How does a protein hold on to a surface that is mostly polar? The site on this gammaproteobacterial anti-sigma factor mixes acids, bases and glutamines with a few small hydrophobic residues, and every polar group a binder covers must give up its water. Our binder is a nanobody, with three variable loops (CDR1 to CDR3) on a supporting framework. All structures and outcomes here are computed, and none is measured.

Target: MDIKRTITECGDLIVKLNGDFDALSVAEIRPDFEAITAEVQQQIILDLRQVGFIDSSGIGAIVFLYKRLKAEGRGLELTGARGQPKQLLELLRIHQVISIR

Starting nanobody: QVQLQESGGGLVQAGGSLRLSCAASGSTFSILFMGWYRQAPGKQRELVAHSTSDGKTKYADSVKGRFTISRDNAKNTVYLQMNSLKPEDTAVYYCNAREWEGKRLQDPYWGQGTQVTVSS

Computed backbone of the complex, before any changes:
Amino acid sequence: MDIKRTITECGDLIVKLNGDFDALSVAEIRPDFEAITAEVQQQIILDLRQVGFIDSSGIGAIVFLYKRLKAEGRGLELTGARGQPKQLLELLRIHQVISIR
Amino acid sequence: QVQLQESGGGLVQAGGSLRLSCAASGSTFSILFMGWYRQAPGKQRELVAHSTSDGKTKYADSVKGRFTISRDNAKNTVYLQMNSLKPEDTAVYYCNAREWEGKRLQDPYWGQGTQVTVSS
Repeated sequence: MDIKRTITECGDLIVKLNGDFDALSVAEIRPDFEAITAEVQQQIILDLRQVGFIDSSGIGAIVFLYKRLKAEGRGLELTGARGQPKQLLELLRIHQVISIR
Repeated sequence: QVQLQESGGGLVQAGGSLRLSCAASGSTFSILFMGWYRQAPGKQRELVAHSTSDGKTKYADSVKGRFTISRDNAKNTVYLQMNSLKPEDTAVYYCNAREWEGKRLQDPYWGQGTQVTVSS
């Protein structure tokens, strides 16, 4: 799992994930997600366009990030999901809790 | 629509203090965040501090212990008390406000900015 970070002009953080989002990749990127929760950006945009597969571990990591950010009033938005990740997010009704675009 | 008006900038010597104010007007009912960003010449805009309507605050590491954000919800106004100012704090300071609409944090409203200049 590769992770790339970009700061937008308004100071928001785009986090681009590349690869499968499963138990192994979650363990690999957990330090990056923890770092994001300690940072100051008001909005985090998690770009899933290059994620070909996601399982329950990946969903759990997204929910972890969402809850930590929300406790500080910070936003999380998911973008670019397609194929299996989009279908799983819809099946689990994640779009009812977390903004998905 | 929200409009933001900053005031309180100016020229101050190192070690001095300034207090910035930002008043929000218009449709302010759903504003969650109010805060301050700054931009020095040739640098990207960076967060200085923000406050939520329920009083949660965050500060950039570079200003912790020197700057204090506070908020008057009755006046829809946010303040930035800047103490122990350094030349590195020289920048245009922008007020921002953000609101939730449903489960989405909306793009920020911005003020026009107020110049803070700290001389050595």

Numbering runs sequentially along each chain, without an antibody scheme. Every replacement is in the binder, and each variant is built on and compared with the baseline, the best design so far.

Consider histidine 50 to aspartate, arginine 98 to asparagine and lysine 103 to leucine. His50 in CDR2 and Arg98 in CDR3 hydrogen-bond to the target's Gln42, and Arg98 forms a salt bridge with its Asp12. Lys103, also in CDR3, lies along target residues His95 to Ser99, bonding to the His95 backbone. Does predicted binding rise, fall or hold?

Prediction: It falls sharply, with no reliable pose. Removing two positive charges and adding a negative one may suit this acid-bearing site poorly, but the three effects cannot be separated.

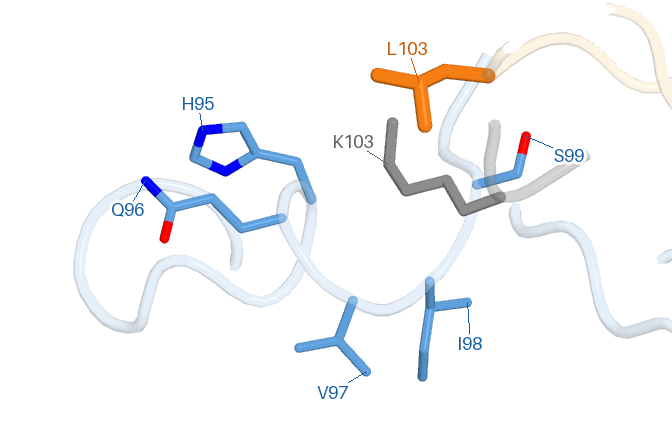
Lysine 103 to leucine, overlaid on the baseline pose beside target His95 to Ser99, with the old side chain gray, the new one orange and target residues blue. Here and below, any dashes link polar atoms that lie close in one sampled model; only those that persist from model to model count as bonds in the text.

In CDR3, Leu105 rests against the target's Gln42 and Gln43. Would leucine 105 to asparagine, together with lysine 103 to tyrosine beside target His95 to Ser99, weaken or strengthen the modelled grip?

Prediction: It weakens greatly, and the binder cannot be placed with confidence. The small polar amide or the rigid ring could be responsible.

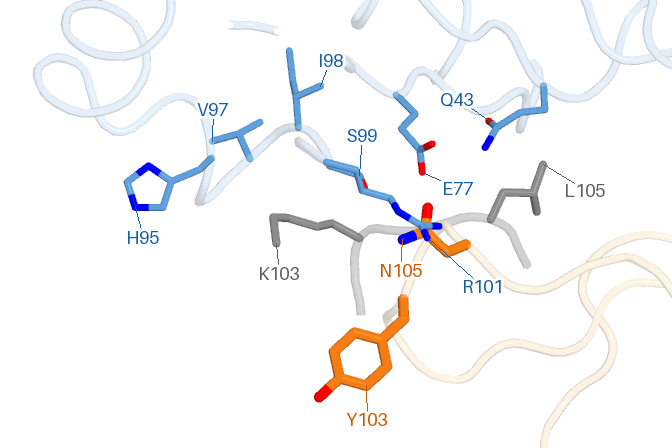
Lysine 103 to tyrosine and leucine 105 to asparagine, overlaid on the baseline pose near target Gln43, His95 and Ser99.

Asn96, at the base of CDR3, only grazes the target's Gln42. Is it correct to expect asparagine 96 to glutamine to outperform the baseline?

Prediction: Correct, by a wide margin, and this becomes the baseline. The binder's Gln96 hydrogen-bonds to target Gln42, probably because one extra methylene brings the same amide within reach. Elsewhere, binder Trp100 gains a bond to the target's Gly73 backbone, while Lys103 loses its backbone bond.

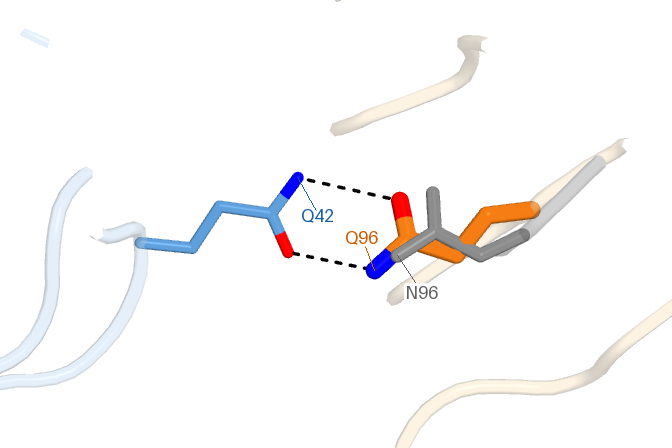
Asparagine 96 to glutamine beside target Gln42.

Take phenylalanine 33 to valine, arginine 98 to glutamate and leucine 105 to tyrosine. Phe33 in CDR1 covers target Gln42, Gly73 and Arg74; Arg98 holds target Asp12 and Gln42; Leu105 touches target Gln42, Gln43 and Gly75. Is predicted binding raised, lowered or preserved?

Prediction: It is much lower, with no trustworthy pose. Glutamate would face Asp12 with a like charge, a plausible cause, though it does not come alone.

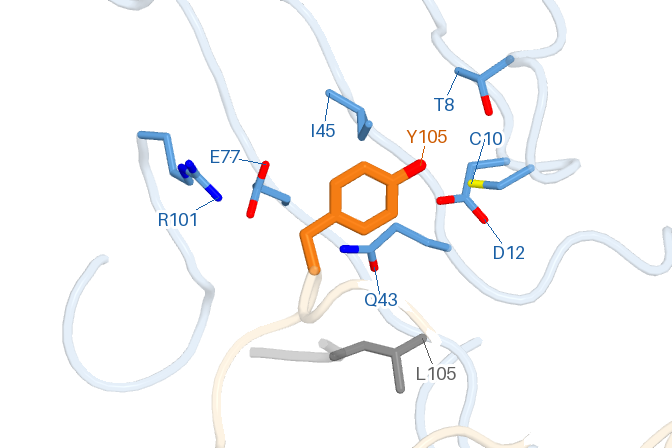
Leucine 105 to tyrosine, overlaid on the baseline pose near target Asp12, Gln43 and Glu77.

Lys103 now contacts the target's His95, Val97, Ile98 and Ser99. Does lysine 103 to leucine, on its own, loosen or tighten the modelled hold?

Prediction: It loosens it greatly, leaving the pose uncertain. Leucine might seem suited to valine and isoleucine neighbors, and the contacts do not explain its failure in this baseline.

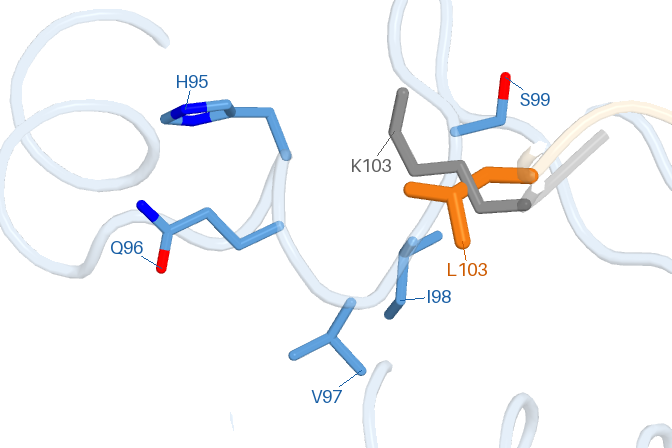
Lysine 103 to leucine beside target His95 to Ser99.

Suppose phenylalanine 33 to methionine, at the contact with target Gln42, Gly73 and Arg74, accompanies lysine 103 to leucine beside target Val97 and Ile98. Should this variant beat the baseline?

Prediction: No, it does far worse and finds no dependable pose. The leucine alone has the same effect, so we learn little about methionine.

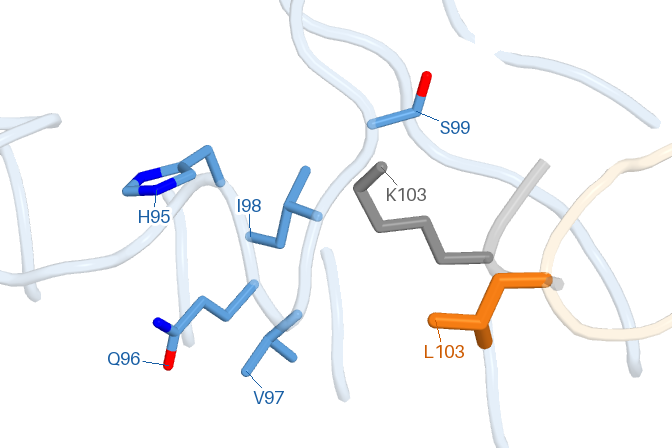
Lysine 103 to leucine, overlaid on the baseline pose along target His95 to Ser99.

Consider arginine 98 to tyrosine, arginine 104 to tyrosine and leucine 105 to tyrosine, all in CDR3. Arg98 pairs with target Asp12, Arg104 pairs with target Glu77 while lying against Arg101, and Leu105 touches target Gln42, Gln43 and Gly75. Does computed binding go up, go down or stay level?

Prediction: It goes far down, and no clear complex emerges. Tyrosines can hydrogen-bond but cannot replace two salt bridges, and three rings may crowd the loop.

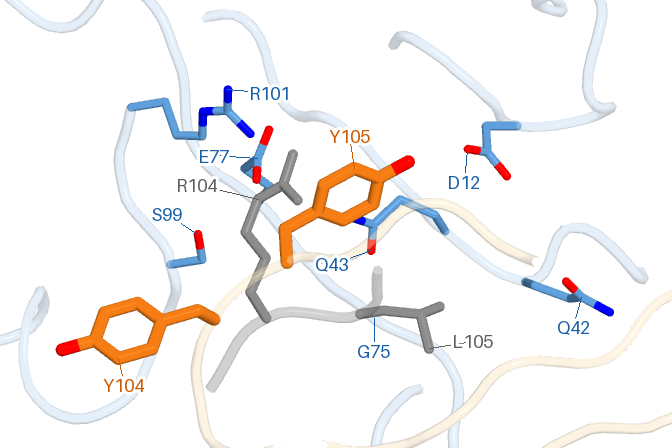
Arginine 104 to tyrosine and leucine 105 to tyrosine, overlaid on the baseline pose near target Gln43, Glu77 and Arg101.

Would phenylalanine 33 to methionine with arginine 104 to phenylalanine weaken or strengthen the predicted grip? The old ring spans target Gln42, Gly73 and Arg74, and the arginine sits between an opposite charge, target Glu77, and a like one, Arg101.

Prediction: It weakens considerably. Met33 touches only target Gln42, and Phe104 lies on target Ser99 and Arg101. Binder Tyr37 gains a bond to Gln42, but binder Leu32 and Trp100 lose hold of target Gly73. Giving up the salt bridge may cost more than relieving the repulsion returns.

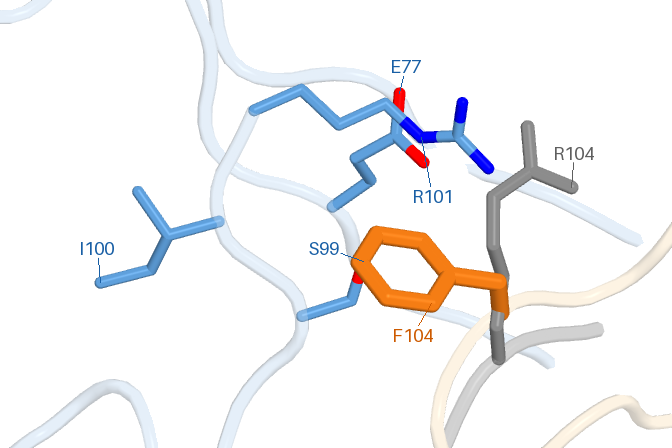
Arginine 104 to phenylalanine near target Glu77, Ser99 and Arg101.

Now pair phenylalanine 33 to methionine with tryptophan 100 to glutamine. Phe33 covers target Gln42, Gly73 and Arg74, while Trp100 in CDR3 bonds to the Gly73 backbone and leans on Gly75. Is it right to expect this variant to outperform the baseline?

Prediction: Yes, it does better, and both replacements are kept. Met33 touches only Gln42, and Gln100 makes no lasting contact. However, framework Tyr37 now packs against and bonds to target Gln42, and binder His50 bonds to the target's Glu72 backbone. Shedding two bulky rings may let these groups settle in, though neither replacement can be credited alone. Binder Lys103 retains only its contact with target Ser99.

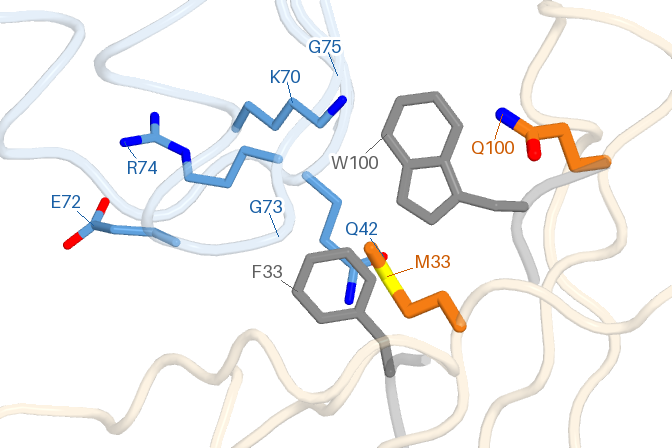
Phenylalanine 33 to methionine and tryptophan 100 to glutamine near target Gln42 and Glu72 to Gly75.

Lys58 in CDR2 forms a salt bridge with target Glu72, bonds to the Glu39 backbone and lies against Val40 and the like-charged Arg74. Does lysine 58 to serine raise, lower or preserve predicted binding?

Prediction: It lowers it steeply. Ser58 scarcely reaches Glu72, and binder His50 shifts its backbone bond from target Glu72 to Gly73. Lysine's length and charge apparently outweigh any repulsion from Arg74.

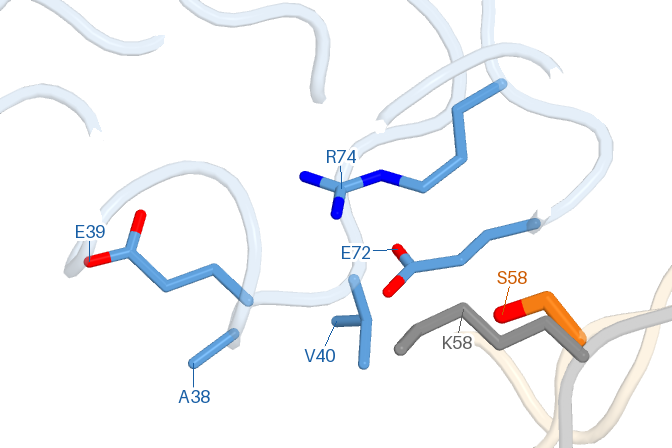
Lysine 58 to serine near target Glu39, Val40, Glu72 and Arg74.

What do methionine 33 to isoleucine, lysine 56 to valine and lysine 103 to leucine together do to the modelled grip? Met33 touches target Gln42, Lys56 in CDR2 touches target Ala71 and Gly73, and Lys103 touches target Ser99.

Prediction: They strengthen it, and all three enter the baseline. Ile33 keeps the Gln42 contact, Val56 meets Glu72 and Gly73, and Leu103 spreads along target Gln96, Val97, Ile98 and Ser99. Neither lysine had a salt bridge to lose, so hydrophobic packing may be a good exchange. Since this same leucine fails earlier, its value seems to depend on the surrounding residues.

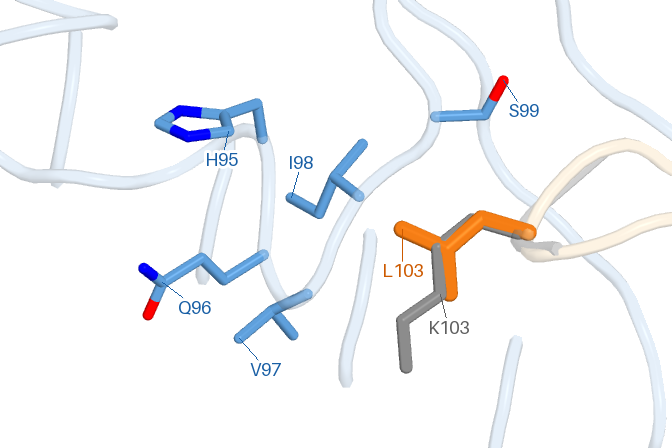
Lysine 103 to leucine alongside target His95 to Ser99.

Leu103 lines target Gln96 to Ser99, and Leu105 now touches only target Gln43. Can we expect leucine 103 to isoleucine with leucine 105 to tyrosine to surpass the baseline?

Prediction: No, it falls far short. Ile103 loses target Gln96, while Tyr105 adds contacts with target Arg74 and Gly75 and a bond to the Gly73 backbone. These contacts do not explain so large a drop, and they show that touching more need not mean fitting better.

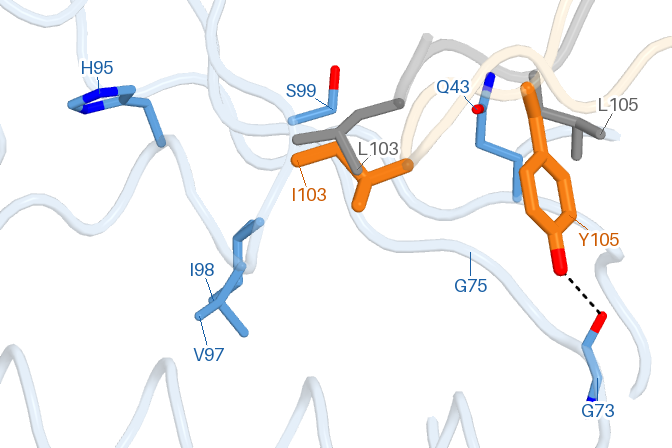
Leucine 103 to isoleucine and leucine 105 to tyrosine near target Gln43, Gly73, Gly75 and Val97 to Ser99.

Consider leucine 103 to histidine, along target Gln96 to Ser99, and proline 108 to leucine, where CDR3 meets target Cys10. Does predicted binding rise, fall or hold?

Prediction: It falls a long way. Leu108 still meets Cys10, but His103 only brushes Ser99, and binder His50 stops packing against target Gln42. Lost hydrophobic contact is a likely contributor, and removing proline may also loosen the loop.

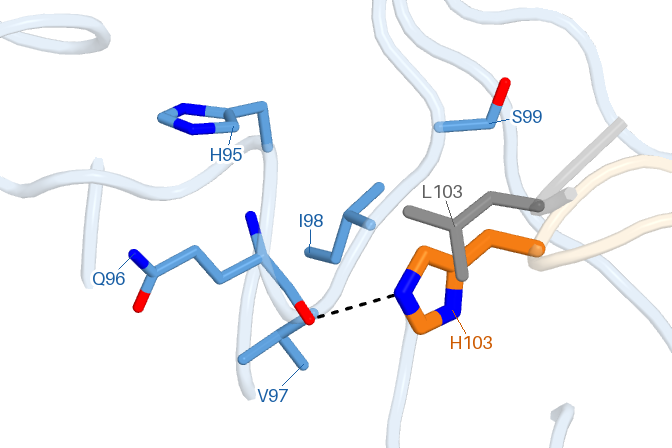
Leucine 103 to histidine beside target His95 to Ser99.

Would leucine 105 to alanine, at target Gln43, with proline 108 to leucine, at target Cys10, weaken or strengthen the computed hold?

Prediction: It weakens markedly, with no convincing pose. Alanine offers less surface and leucine lacks proline's backbone restraint, so either could unsettle CDR3.

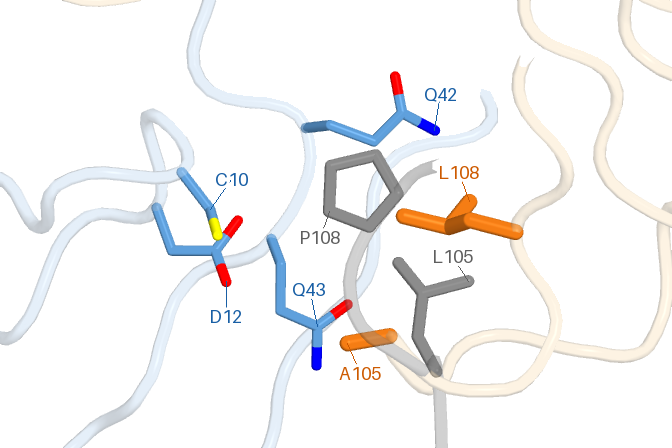
Leucine 105 to alanine and proline 108 to leucine near target Cys10, Asp12, Gln42 and Gln43.

Arg98 still links the target's Asp12 and Gln42. Is arginine 98 to phenylalanine expected to outperform the baseline?

Prediction: No, it is far worse, and the binder loses any well-defined position. Phenylalanine supplies bulk without charge or hydrogen bonds, so this single replacement suggests that arginine's polar tip anchors the interface.

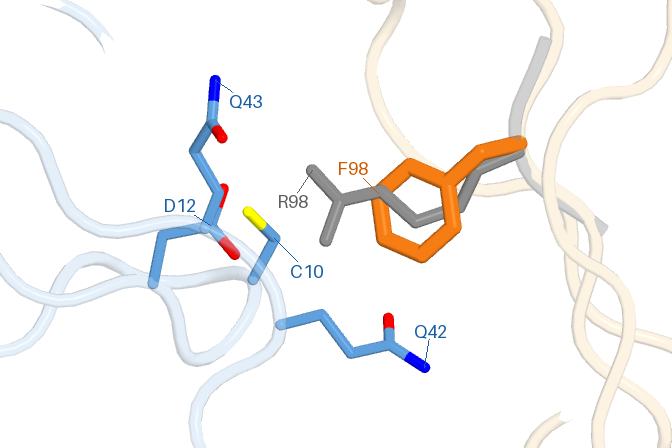
Arginine 98 to phenylalanine, overlaid on the baseline pose near target Asp12 and Gln42.

Take arginine 98 to glycine with aspartate 107 to glutamate. Both CDR3 residues lie near target Asp12, Arg98 as its partner and Asp107 as a like charge. Is modelled binding raised, lowered or preserved?

Prediction: It is greatly lowered, and the pose is unresolved. Glycine removes the salt bridge while glutamate keeps the negative charge, probably leaving repulsion uncompensated.

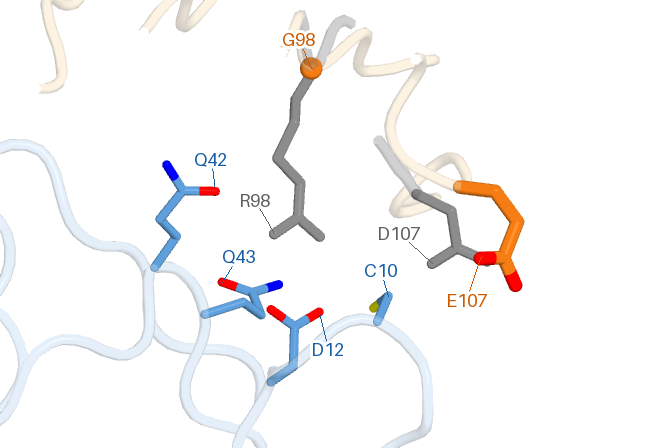
Arginine 98 to glycine and aspartate 107 to glutamate, overlaid on the baseline pose near target Asp12 and Gln42.

Do serine 30 to asparagine, leucine 103 to proline and aspartate 107 to proline loosen or tighten the predicted grip? Ser30 in CDR1 has no stable target contact, Leu103 lines target Gln96 to Ser99, and Asp107 sits near target Asp12.

Prediction: They loosen it substantially. Asn30 and Pro107 make no persistent contact, and Pro103 reaches only Ser99. Framework Leu47 gains target Val40, but lost packing and two new backbone constraints probably outweigh this and the relief of repulsion.

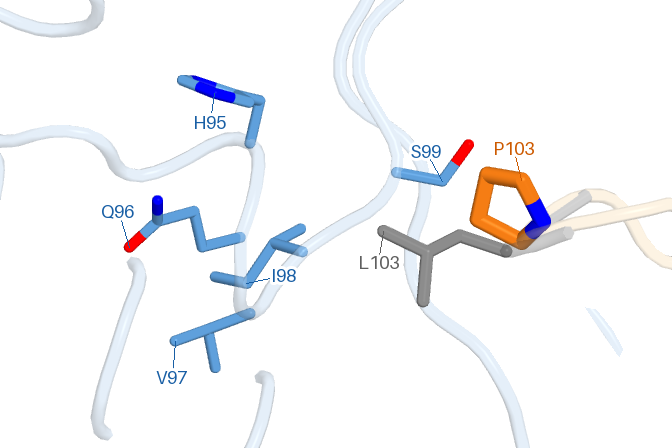
Leucine 103 to proline beside target His95 to Ser99.

Ile33 rests on target Gln42, and Arg98 bonds to both Gln42 and Asp12. Is it correct to expect isoleucine 33 to leucine with arginine 98 to lysine to beat the baseline?

Prediction: No, it trails badly, without a credible pose. Lysine keeps the charge but lacks the broad guanidinium group that can serve two partners. Charge alone may be insufficient, although the leucine could share the blame.

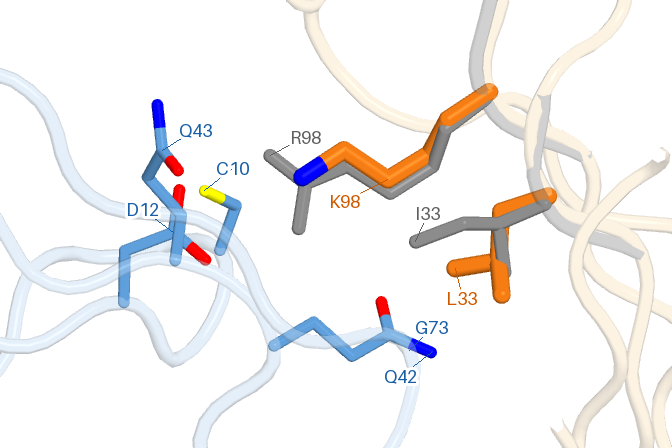
Arginine 98 to lysine and isoleucine 33 to leucine, overlaid on the baseline pose near target Asp12, Gln42 and Gly73.

Consider valine 56 to tyrosine, lysine 58 to tyrosine and aspartate 107 to methionine. Val56 touches target Glu72 and Gly73; Lys58 engages target Glu39, Val40, Glu72 and Arg74; Asp107 neighbors target Asp12. Does predicted binding rise, fall or hold?

Prediction: It falls heavily. Tyr56 adds target Ala71 and Met107 reaches target Cys10, but Tyr58 keeps only Val40, and binder His50 loses its bond to the Glu72 backbone. As with serine at 58, the missing polar interactions are a likely cause.

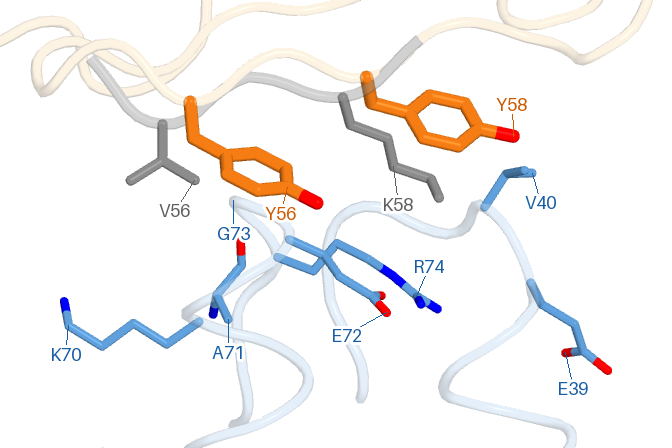
Valine 56 to tyrosine and lysine 58 to tyrosine near target Glu39, Val40 and Ala71 to Arg74.

The best design overall carries phenylalanine 33 to isoleucine, lysine 56 to valine, asparagine 96 to glutamine, tryptophan 100 to glutamine and lysine 103 to leucine. It is predicted to bind far better than the starting nanobody, with a confidently modelled interface.

Final nanobody: QVQLQESGGGLVQAGGSLRLSCAASGSTFSILIMGWYRQAPGKQRELVAHSTSDGVTKYADSVKGRFTISRDNAKNTVYLQMNSLKPEDTAVYYCQAREQEGLRLQDPYWGQGTQVTVSS

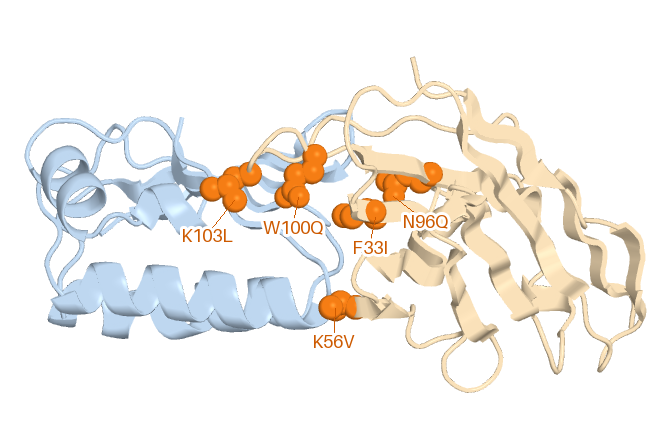
The final complex, with the target pale blue, the binder pale orange and side chains that differ from the start as orange spheres.

What does this target want? The predictions favor surrounding its Gln42 with hydrogen-bonding partners, the binder's Tyr37, His50, Gln96 and Arg98, with Ile33 packed alongside. They favor two long, positive binder side chains: Arg98 for target Asp12, and Lys58 for target Glu72 and the Glu39 backbone. Around this polar core, they favor modest hydrophobic residues, with binder Val56 against target Glu72 and Gly73, Leu103 along target Gln96 to Ser99, Leu105 at target Gln43 and Pro108 at target Cys10. That evidence is less direct, since it comes from combined replacements, and Leu103 fails when introduced alone in an earlier baseline.

The predictions argue against giving up Arg98 or Lys58, and against variants that put aromatic rings at binder positions 103 to 105. Even the like charges that remain, binder Asp107 near target Asp12 and binder Arg104 near target Arg101, are no easy opportunity, as every variant that alters them is predicted to do far worse.